The target is a DUF493 domain-containing protein from Gammaproteobacteria, and the sequence used here may be a single domain of it.

Target sequence: MHLNEELWEFPCEFPLKVMGPSEAPLQTIFGAIINKYLPEFDPSTLGIKKSRTGKHQSVTATLWVTDKKQVLGLYEDLAAHQENSSDISLVL

The binder is a nanobody, numbered sequentially along its chain rather than by an antibody scheme.

Starting nanobody: DVQLQESGGGLVQAGGSLRLSCAASGSIDSFIMLGWWRQAPGKEREFVARILFTGRTYLADSVKGRFTISIDSAENTLALQMNRLKPEDTAVYYCFAINKGEYWGQGTQVTVSS

Predicted structure:
């Protein structure tokens, strides 16, 4: 599958969300991956929500991206983390 | 606005197979990620599988080895091949797609009888 670049106009706001168990260091993991591509991003601005039971959390960012490589790299790195640990259960 | 439409659901006996399809109104190659969720009666929605723009797939432990996710670019569809179905797979199955936001289908019912 090849991503069609004509549908993406940069720069833009890009919403990104990760979900995982409440005990996972999800804010730290997500923030570090974002900083790899957006070094000036402040991880303390991440929005954290817990599930009704408190067993799960979601961490949301709205990123200012200037290049499709940033978005592709973010999804690839998050997906790799999901595949290799139980800390990320879903990337959206 | 992107529209997603699932098809292929139905009633099947345990051990059987079904193939779900999700047709997109826009080019399926425009999405960074596509996948499937399901929701059984009285349960929370459950992740089933997703496929990235790179072609990499990831499936939930409960369906690994039985389900396969794929994209048919020529038919502009996302597919979920479901083999060795169990009563526990009974649910409404939703496709989703991601491109600067989330798009969801309306769902298709899969019922697995014992």
């Amino acid at each position: 599958m090849h991503l069609n670049e004509e549908l993406w106009e940069f720069p833009c706001e890009f919403p990104l969300k990760v979900m995982g168990p409440s005990e996972a260091p999800l804010q730290t993991i997500f923030g570090a991956i974002i900083n790899k591509y957006l070094p000036e991003f402040d991880p303390s601005t991440l929005g954290i929500k817990k599930s009704r039971t408190g067993k799960h959390q979601s961490v949301t960012a709205t990123l200012w991206v200037t290049d499709k490589k940033q978005v592709l790299g973010l999804y690839e790195d998050l997906a790799a983390h999901q595949e290799n640990s139980s800390d990320i259960s879903l990337v959206l | 606005d992107v529209q997603l439409q699932e098809s292929g659901g139905g009633l099947v006996q345990a051990g059987g197979s079904l193939r779900l399809s999700c047709a997109a109104s826009g080019s399926i190659d425009s999405f960074i990620m596509l996948g499937w969720w399901r929701q059984a009666p009285g349960k929370e929605r459950e992740f089933v599988a997703r496929i990235l723009f790179t072609g990499r797939t990831y499936l939930a432990d409960s369906v690994k080895g039985r389900f396969t996710i794929s994209i048919d670019s020529a038919e502009n569809t996302l597919a979920l091949q479901m083999n060795r179905l169990k009563p526990e797979d009974t649910a409404v199955y939703y496709c989703f797609a991601i491109n600067k936001g989330e798009y969801w289908g309306q769902g298709t019912q899969v019922t697995v009888s014992s």

The site on the target spans the N-terminal loop (M1 to W8), a helical face (V71 to E83), and strand residues E13 to L16 and S89 to L92. All structures here are computed models, and the outcomes are predictions from them, not measurements. Each step swaps residues in the parent, the best design so far, and is judged against it.

## Step 1: positions 29 and 98

The swaps are D29→F in CDR1 and I98→R in CDR3. D29 makes a backbone-to-backbone hydrogen bond with target N4, and I98 rests against target L92.

The pair is predicted to be beneficial and becomes the parent. F29 lies against target M1, while R98 reaches target F14 and hydrogen-bonds to the backbone of P15. Binder T54 also gains a hydrogen bond to target E76. Arginine plausibly suits this spot because its stem can cover an aromatic ring while its tip finds a backbone carbonyl, though either swap could account for the gain.

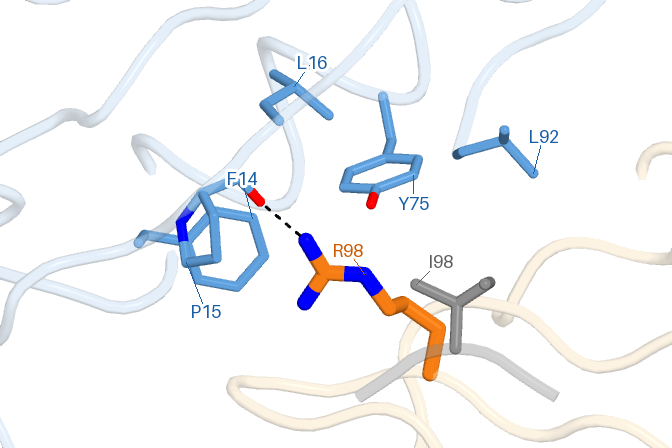
I98→R beside target F14, P15, Y75 and L92, with the old side chain gray, the new one orange and target residues blue. The close-ups each come from a single predicted structure, whose polar contacts are dashed; the discussion ignores those that don't recur across predictions.

## Step 2: positions 99 and 100

N99→H and K100→A change neighbors in CDR3. N99 contacts target W8, and K100 lies along target C12 and F14.

The result is a predicted gain, and both swaps are carried forward. H99 and A100 both sit against W8, and binder R98 adds hydrogen bonds to target Y75 and the L92 backbone. Removing a long, positive neighbor may let the arginine settle, or histidine's ring may suit the tryptophan better.

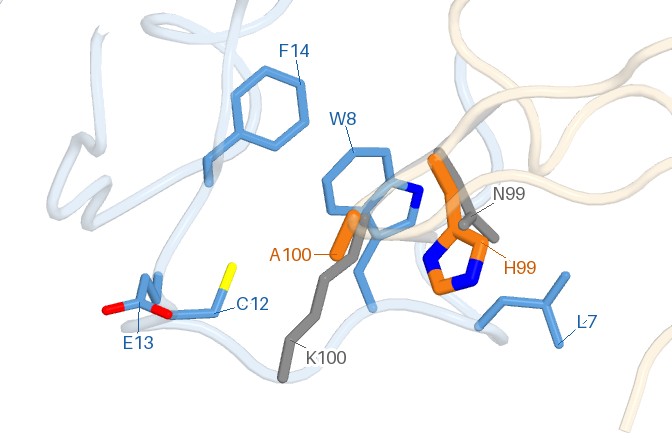
K100→A and N99→H near target L7, W8, C12 and F14.

## Step 3: position 31

F31→Q replaces a CDR1 phenylalanine that only grazes target L3.

This is predicted to be severely harmful, and no reliable bound arrangement emerges. So light a contact does not explain the loss. The ring may instead support the shape of CDR1 in a way that a flexible, polar glutamine cannot.

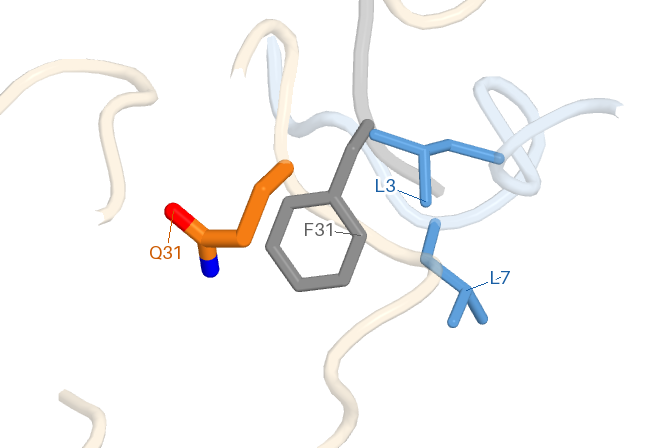
F31→Q with target L3 and L7.

## Step 4: positions 53 and 58

Both F53→M and Y58→T fall in CDR2. F53 is nestled against target M1, L3 and L72, and Y58 against target Q82 and E83.

Together they are expected to hurt, so the parent stands. M53 just brushes target H2 and L3, and T58 hydrogen-bonds to Q82 but leaves E83. Binder F29, M33 and W37 also lose nonpolar contacts. The new hydrogen bond may be poor compensation for this looser fit.

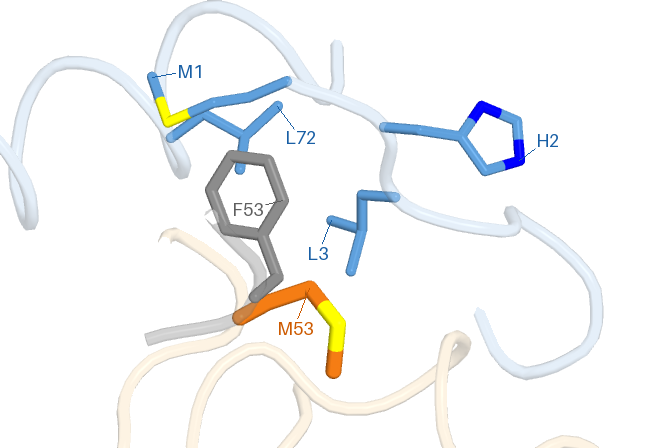
F53→M among target M1, H2, L3 and L72.

## Step 5: position 55

G55→R puts a long, charged side chain on a CDR2 glycine that has only a glancing contact with target M1.

The swap is predicted to be neutral and is not kept. R55 finds no lasting partner on the target, so it probably points into solvent.

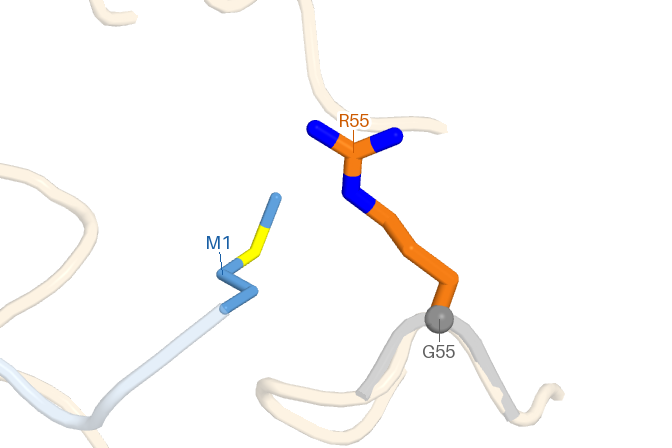
G55→R near target M1.

## Step 6: positions 55 and 98

Here G55→N accompanies R98→G. G55 skims target M1, whereas R98 covers target F14 and hydrogen-bonds to Y75 and the backbones of P15 and L92.

A large predicted loss follows, with no dependable model of the complex. Since position 55 tolerates arginine, suspicion falls on stripping away the R98 side chain, although asparagine is not tested alone.

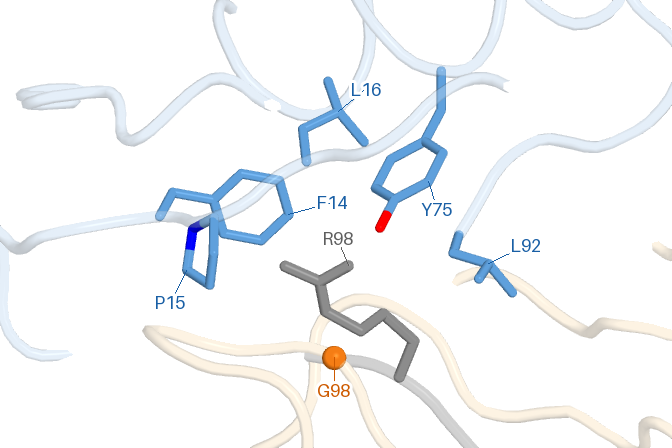
R98→G with target F14, P15, Y75 and L92.

## Step 7: position 53

F53→I changes the CDR2 ring that lies against target M1, L3 and L72.

It is predicted to be helpful, and this design becomes the parent. I53 touches those residues and target H2 only lightly, so the contacts do not explain the gain. A compact, branched side chain may fit beside the target's N-terminus with less strain.

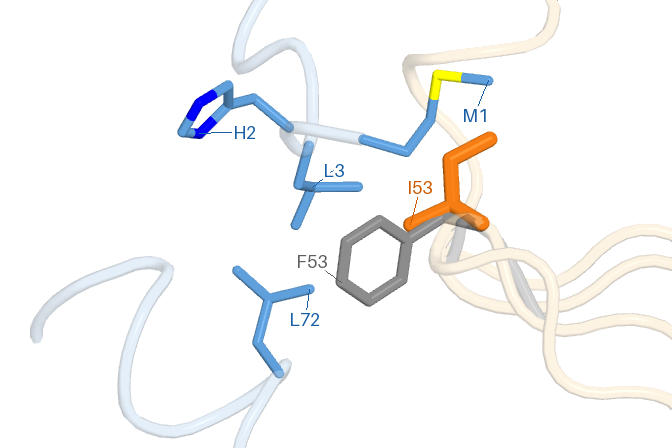
F53→I among target M1, H2, L3 and L72.

## Step 8: positions 50 and 52

R50→T and L52→D both alter CDR2. R50 hydrogen-bonds to target Q82 and forms a salt bridge with E83, while L52 leans on target Y75 and E76.

The combination is predicted to be strongly deleterious. T50 merely grazes target L90, D52 keeps only Y75, and binder T54 and R56 lose their polar links to E76. Removing a positive charge and adding a negative one probably both work against binding to this acidic helix.

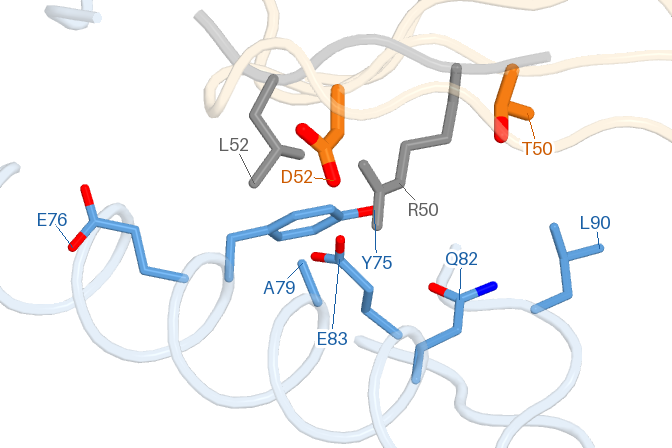
L52→D and R50→T facing target Y75, E76, Q82, E83 and L90.

## Step 9: positions 32 and 58

I32→L in CDR1 comes with Y58→S in CDR2. I32 sits against target V71, L72 and Y75, and Y58 against target Q82 and E83.

These are expected to hurt badly. L32 keeps the old partners and adds target L3, W8 and F14, but S58 hardly reaches Q82, and binder R50 loses its salt bridge to E83. Serine may be too small, or leucine the wrong shape; this step cannot separate the two.

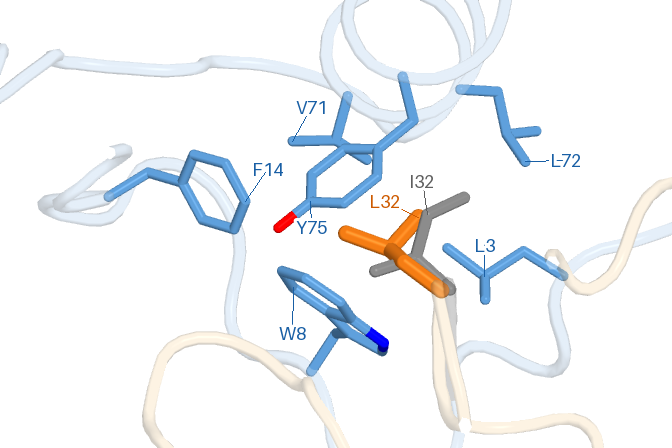
I32→L surrounded by target L3, W8, F14, V71, L72 and Y75.

## Step 10: positions 31 and 58

The next pair is F31→I and Y58→F. In the current parent, F31 contacts target L7, and Y58 still lies over target Q82 and E83.

The predicted loss is large. I31 leaves L7 and only brushes target K68, and binder S30 loses its L7 contact and its backbone hydrogen bond to target W8. F58 keeps tyrosine's partners, though the salt bridge from binder R50 to E83 disappears. Given step 3, a disturbed CDR1 is a likely cause, but the missing hydroxyl at 58 may contribute.

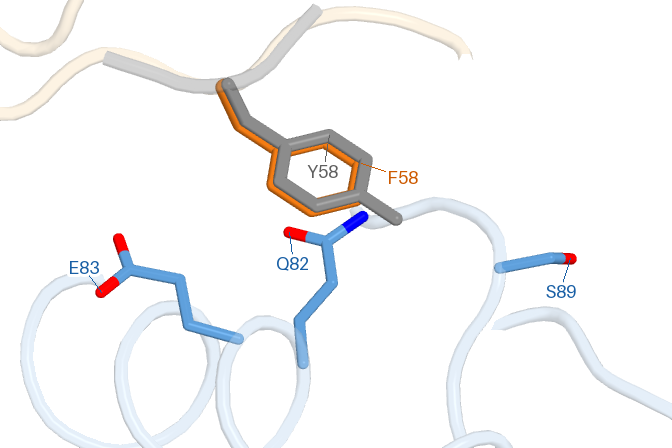
Y58→F beside target Q82, E83 and S89.

## Step 11: position 58

Y58→H is tried alone, replacing the tyrosine that covers target Q82 and E83.

The change is predicted to be harmless but no improvement, so tyrosine stays. H58 rests on Q82 and hydrogen-bonds to it, suggesting that a polar ring is enough here. Binder R50 again loses its salt bridge to E83, so that loss alone is unlikely to explain steps 9 and 10.

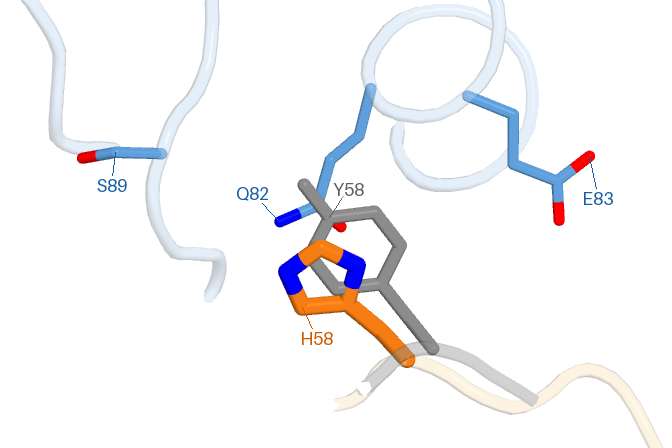
Y58→H beside target Q82, E83 and S89.

## Step 12: position 32

I32→Y enlarges the CDR1 residue that meets target V71, L72 and Y75.

By itself, this swap brings a large predicted loss. Like leucine, Y32 extends to target L3, W8 and F14 while keeping the old partners. Touching more residues need not mean fitting better: this nonpolar hollow seems to suit isoleucine's shape, and tyrosine may crowd it or bury an unpaired hydroxyl.

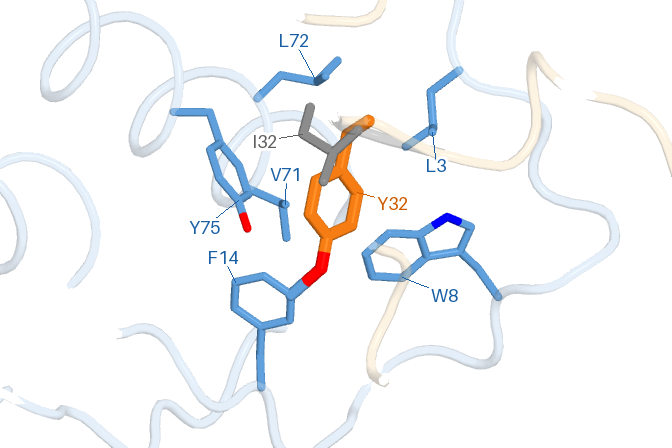
I32→Y surrounded by target L3, W8, F14, V71, L72 and Y75.

## Step 13: position 52

L52→F puts a ring in place of the CDR2 leucine lying on target Y75 and E76.

It is predicted to be very harmful. F52 retains Y75 but trades E76 for target A79, and binder R50 and Y58 both lose their hold on target E83. The bulkier side chain may wedge CDR2 away from the helix.

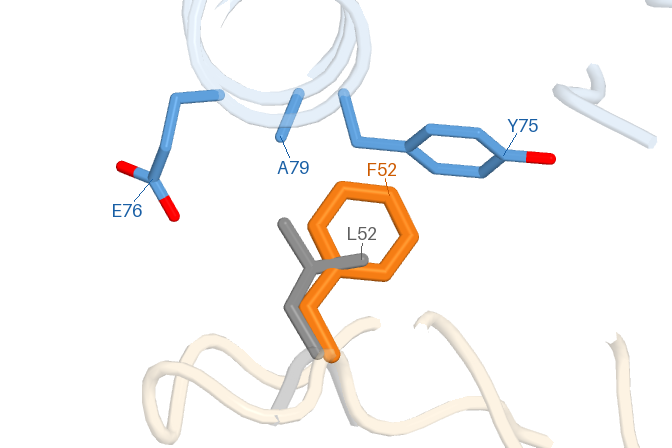
L52→F against target Y75, E76 and A79.

## Step 14: position 98

R98→K keeps the charge in CDR3. The arginine contacts target F14 and hydrogen-bonds to Y75 and the P15 and L92 backbones.

Neither a gain nor a loss is predicted, and arginine is retained. K98 lies against F14 and L92 and keeps only the P15 hydrogen bond. The features that matter may therefore be the shared ones: a long stem and a positive tip that reaches the P15 backbone.

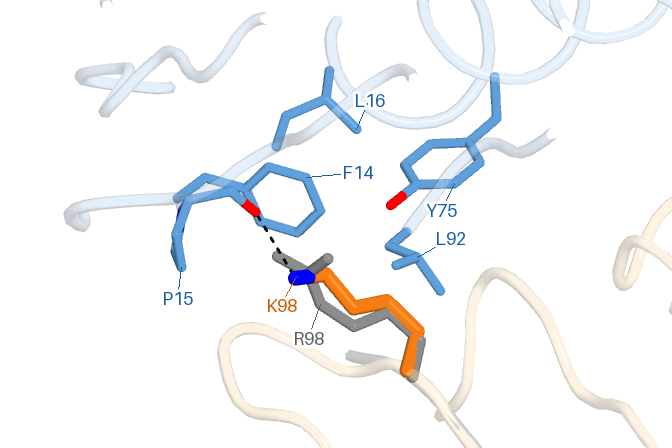
R98→K with target F14, P15, Y75 and L92.

## Step 15: positions 58 and 98

Y58→L is paired with R98→I, which restores the starting residue. Y58 covers target Q82 and E83, and R98 links target F14, P15, Y75 and L92.

The pair is predicted to be deleterious. L58 contacts only Q82, and I98 only L92. Neither side chain can hydrogen-bond, which fits a preference for polar groups at these positions without showing which swap costs more.

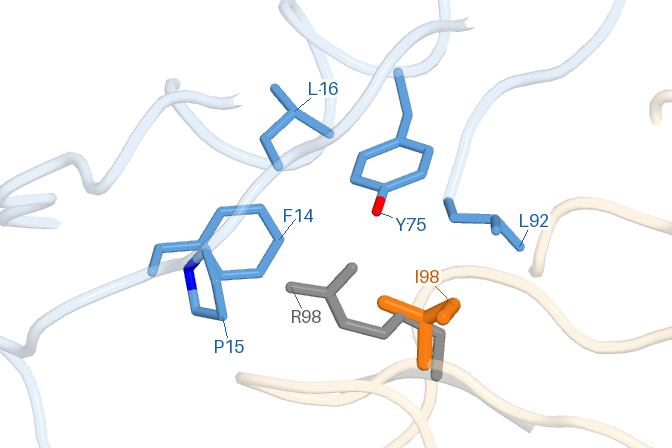
R98→I with target F14, P15, Y75 and L92.

## Step 16: positions 53 and 56

I53→Y and R56→H are both in CDR2. I53 lightly touches target M1, H2, L3 and L72. R56 forms salt bridges with target E76 and E83 and lies against A80.

A steep loss is predicted. Y53 contacts L3 and L72 and hydrogen-bonds to E76, but H56 scarcely reaches E83. Binder L52 comes off the helix, and T54 loses its bond to E76. Shorter and mostly uncharged, histidine probably cannot span the glutamates, while tyrosine may displace its neighbors.

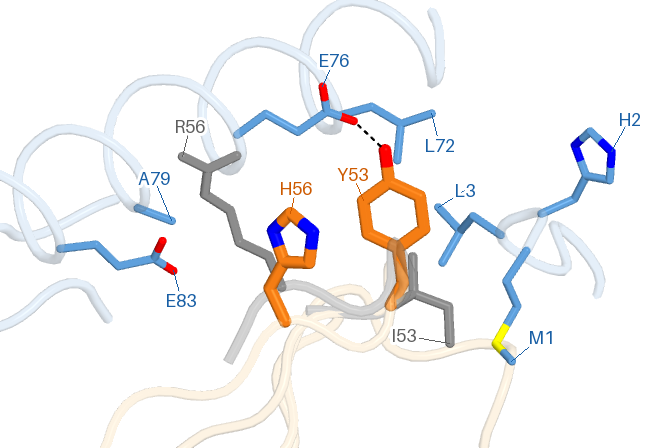
I53→Y and R56→H near target L3, L72, E76 and E83.

## Step 17: positions 30 and 56

S30→H in CDR1 joins R56→H. S30 contacts target L7 and makes a backbone hydrogen bond with W8, while R56 bridges target E76 and E83.

These swaps are expected to hurt, though less than the previous pair. H30 preserves serine's contacts and adds target N4, whereas H56 only skims the glutamates and binder Y58 slips off E83. The lost salt bridges are the likelier cause, although R56→H is never tested alone.

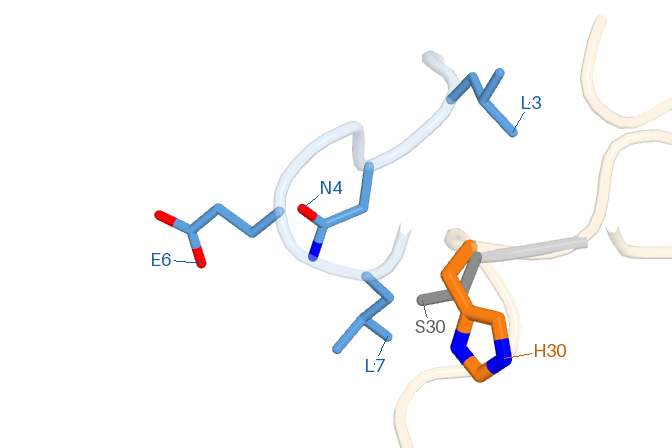
S30→H beside target L3, N4, E6 and L7.

## What this target wants

The best design is the one from step 7, carrying D29→F, F53→I, I98→R, N99→H and K100→A. It shows a large predicted gain over the start, with a confidently modeled interface.

Final nanobody: DVQLQESGGGLVQAGGSLRLSCAASGSIFSFIMLGWWRQAPGKEREFVARILITGRTYLADSVKGRFTISIDSAENTLALQMNRLKPEDTAVYYCFARHAGEYWGQGTQVTVSS

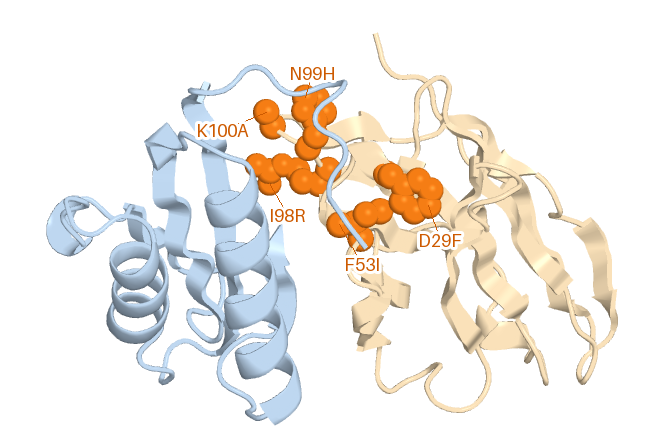
The whole final complex, with the target pale blue, the binder pale orange and side chains that differ from the start as orange spheres.

Along the target's helix, the predictions favor positive charge around a closely fitted nonpolar center. Binder R50 and R56 face target E76 and E83, T54 hydrogen-bonds to E76, and a polar ring at 58, tyrosine or histidine, meets Q82. Isoleucine at 32 and leucine at 52 fit around target Y75, and isoleucine is preferred to phenylalanine at 53.

At the target's strands, the models favor a long, positive residue at binder position 98, arginine or lysine, reaching F14 and the P15 backbone, while framework W37 and F47 cover target L90. At the N-terminal loop, they favor keeping binder F31, with S30 and H99 against target L7 and W8.

The predictions argue against aromatic bulk at 32 or 52, replacing F31, and combinations that remove the interface arginines or bring negative charge toward the helix. Extra contacts are no guarantee of a predicted gain, so check what each swap does to its neighbors.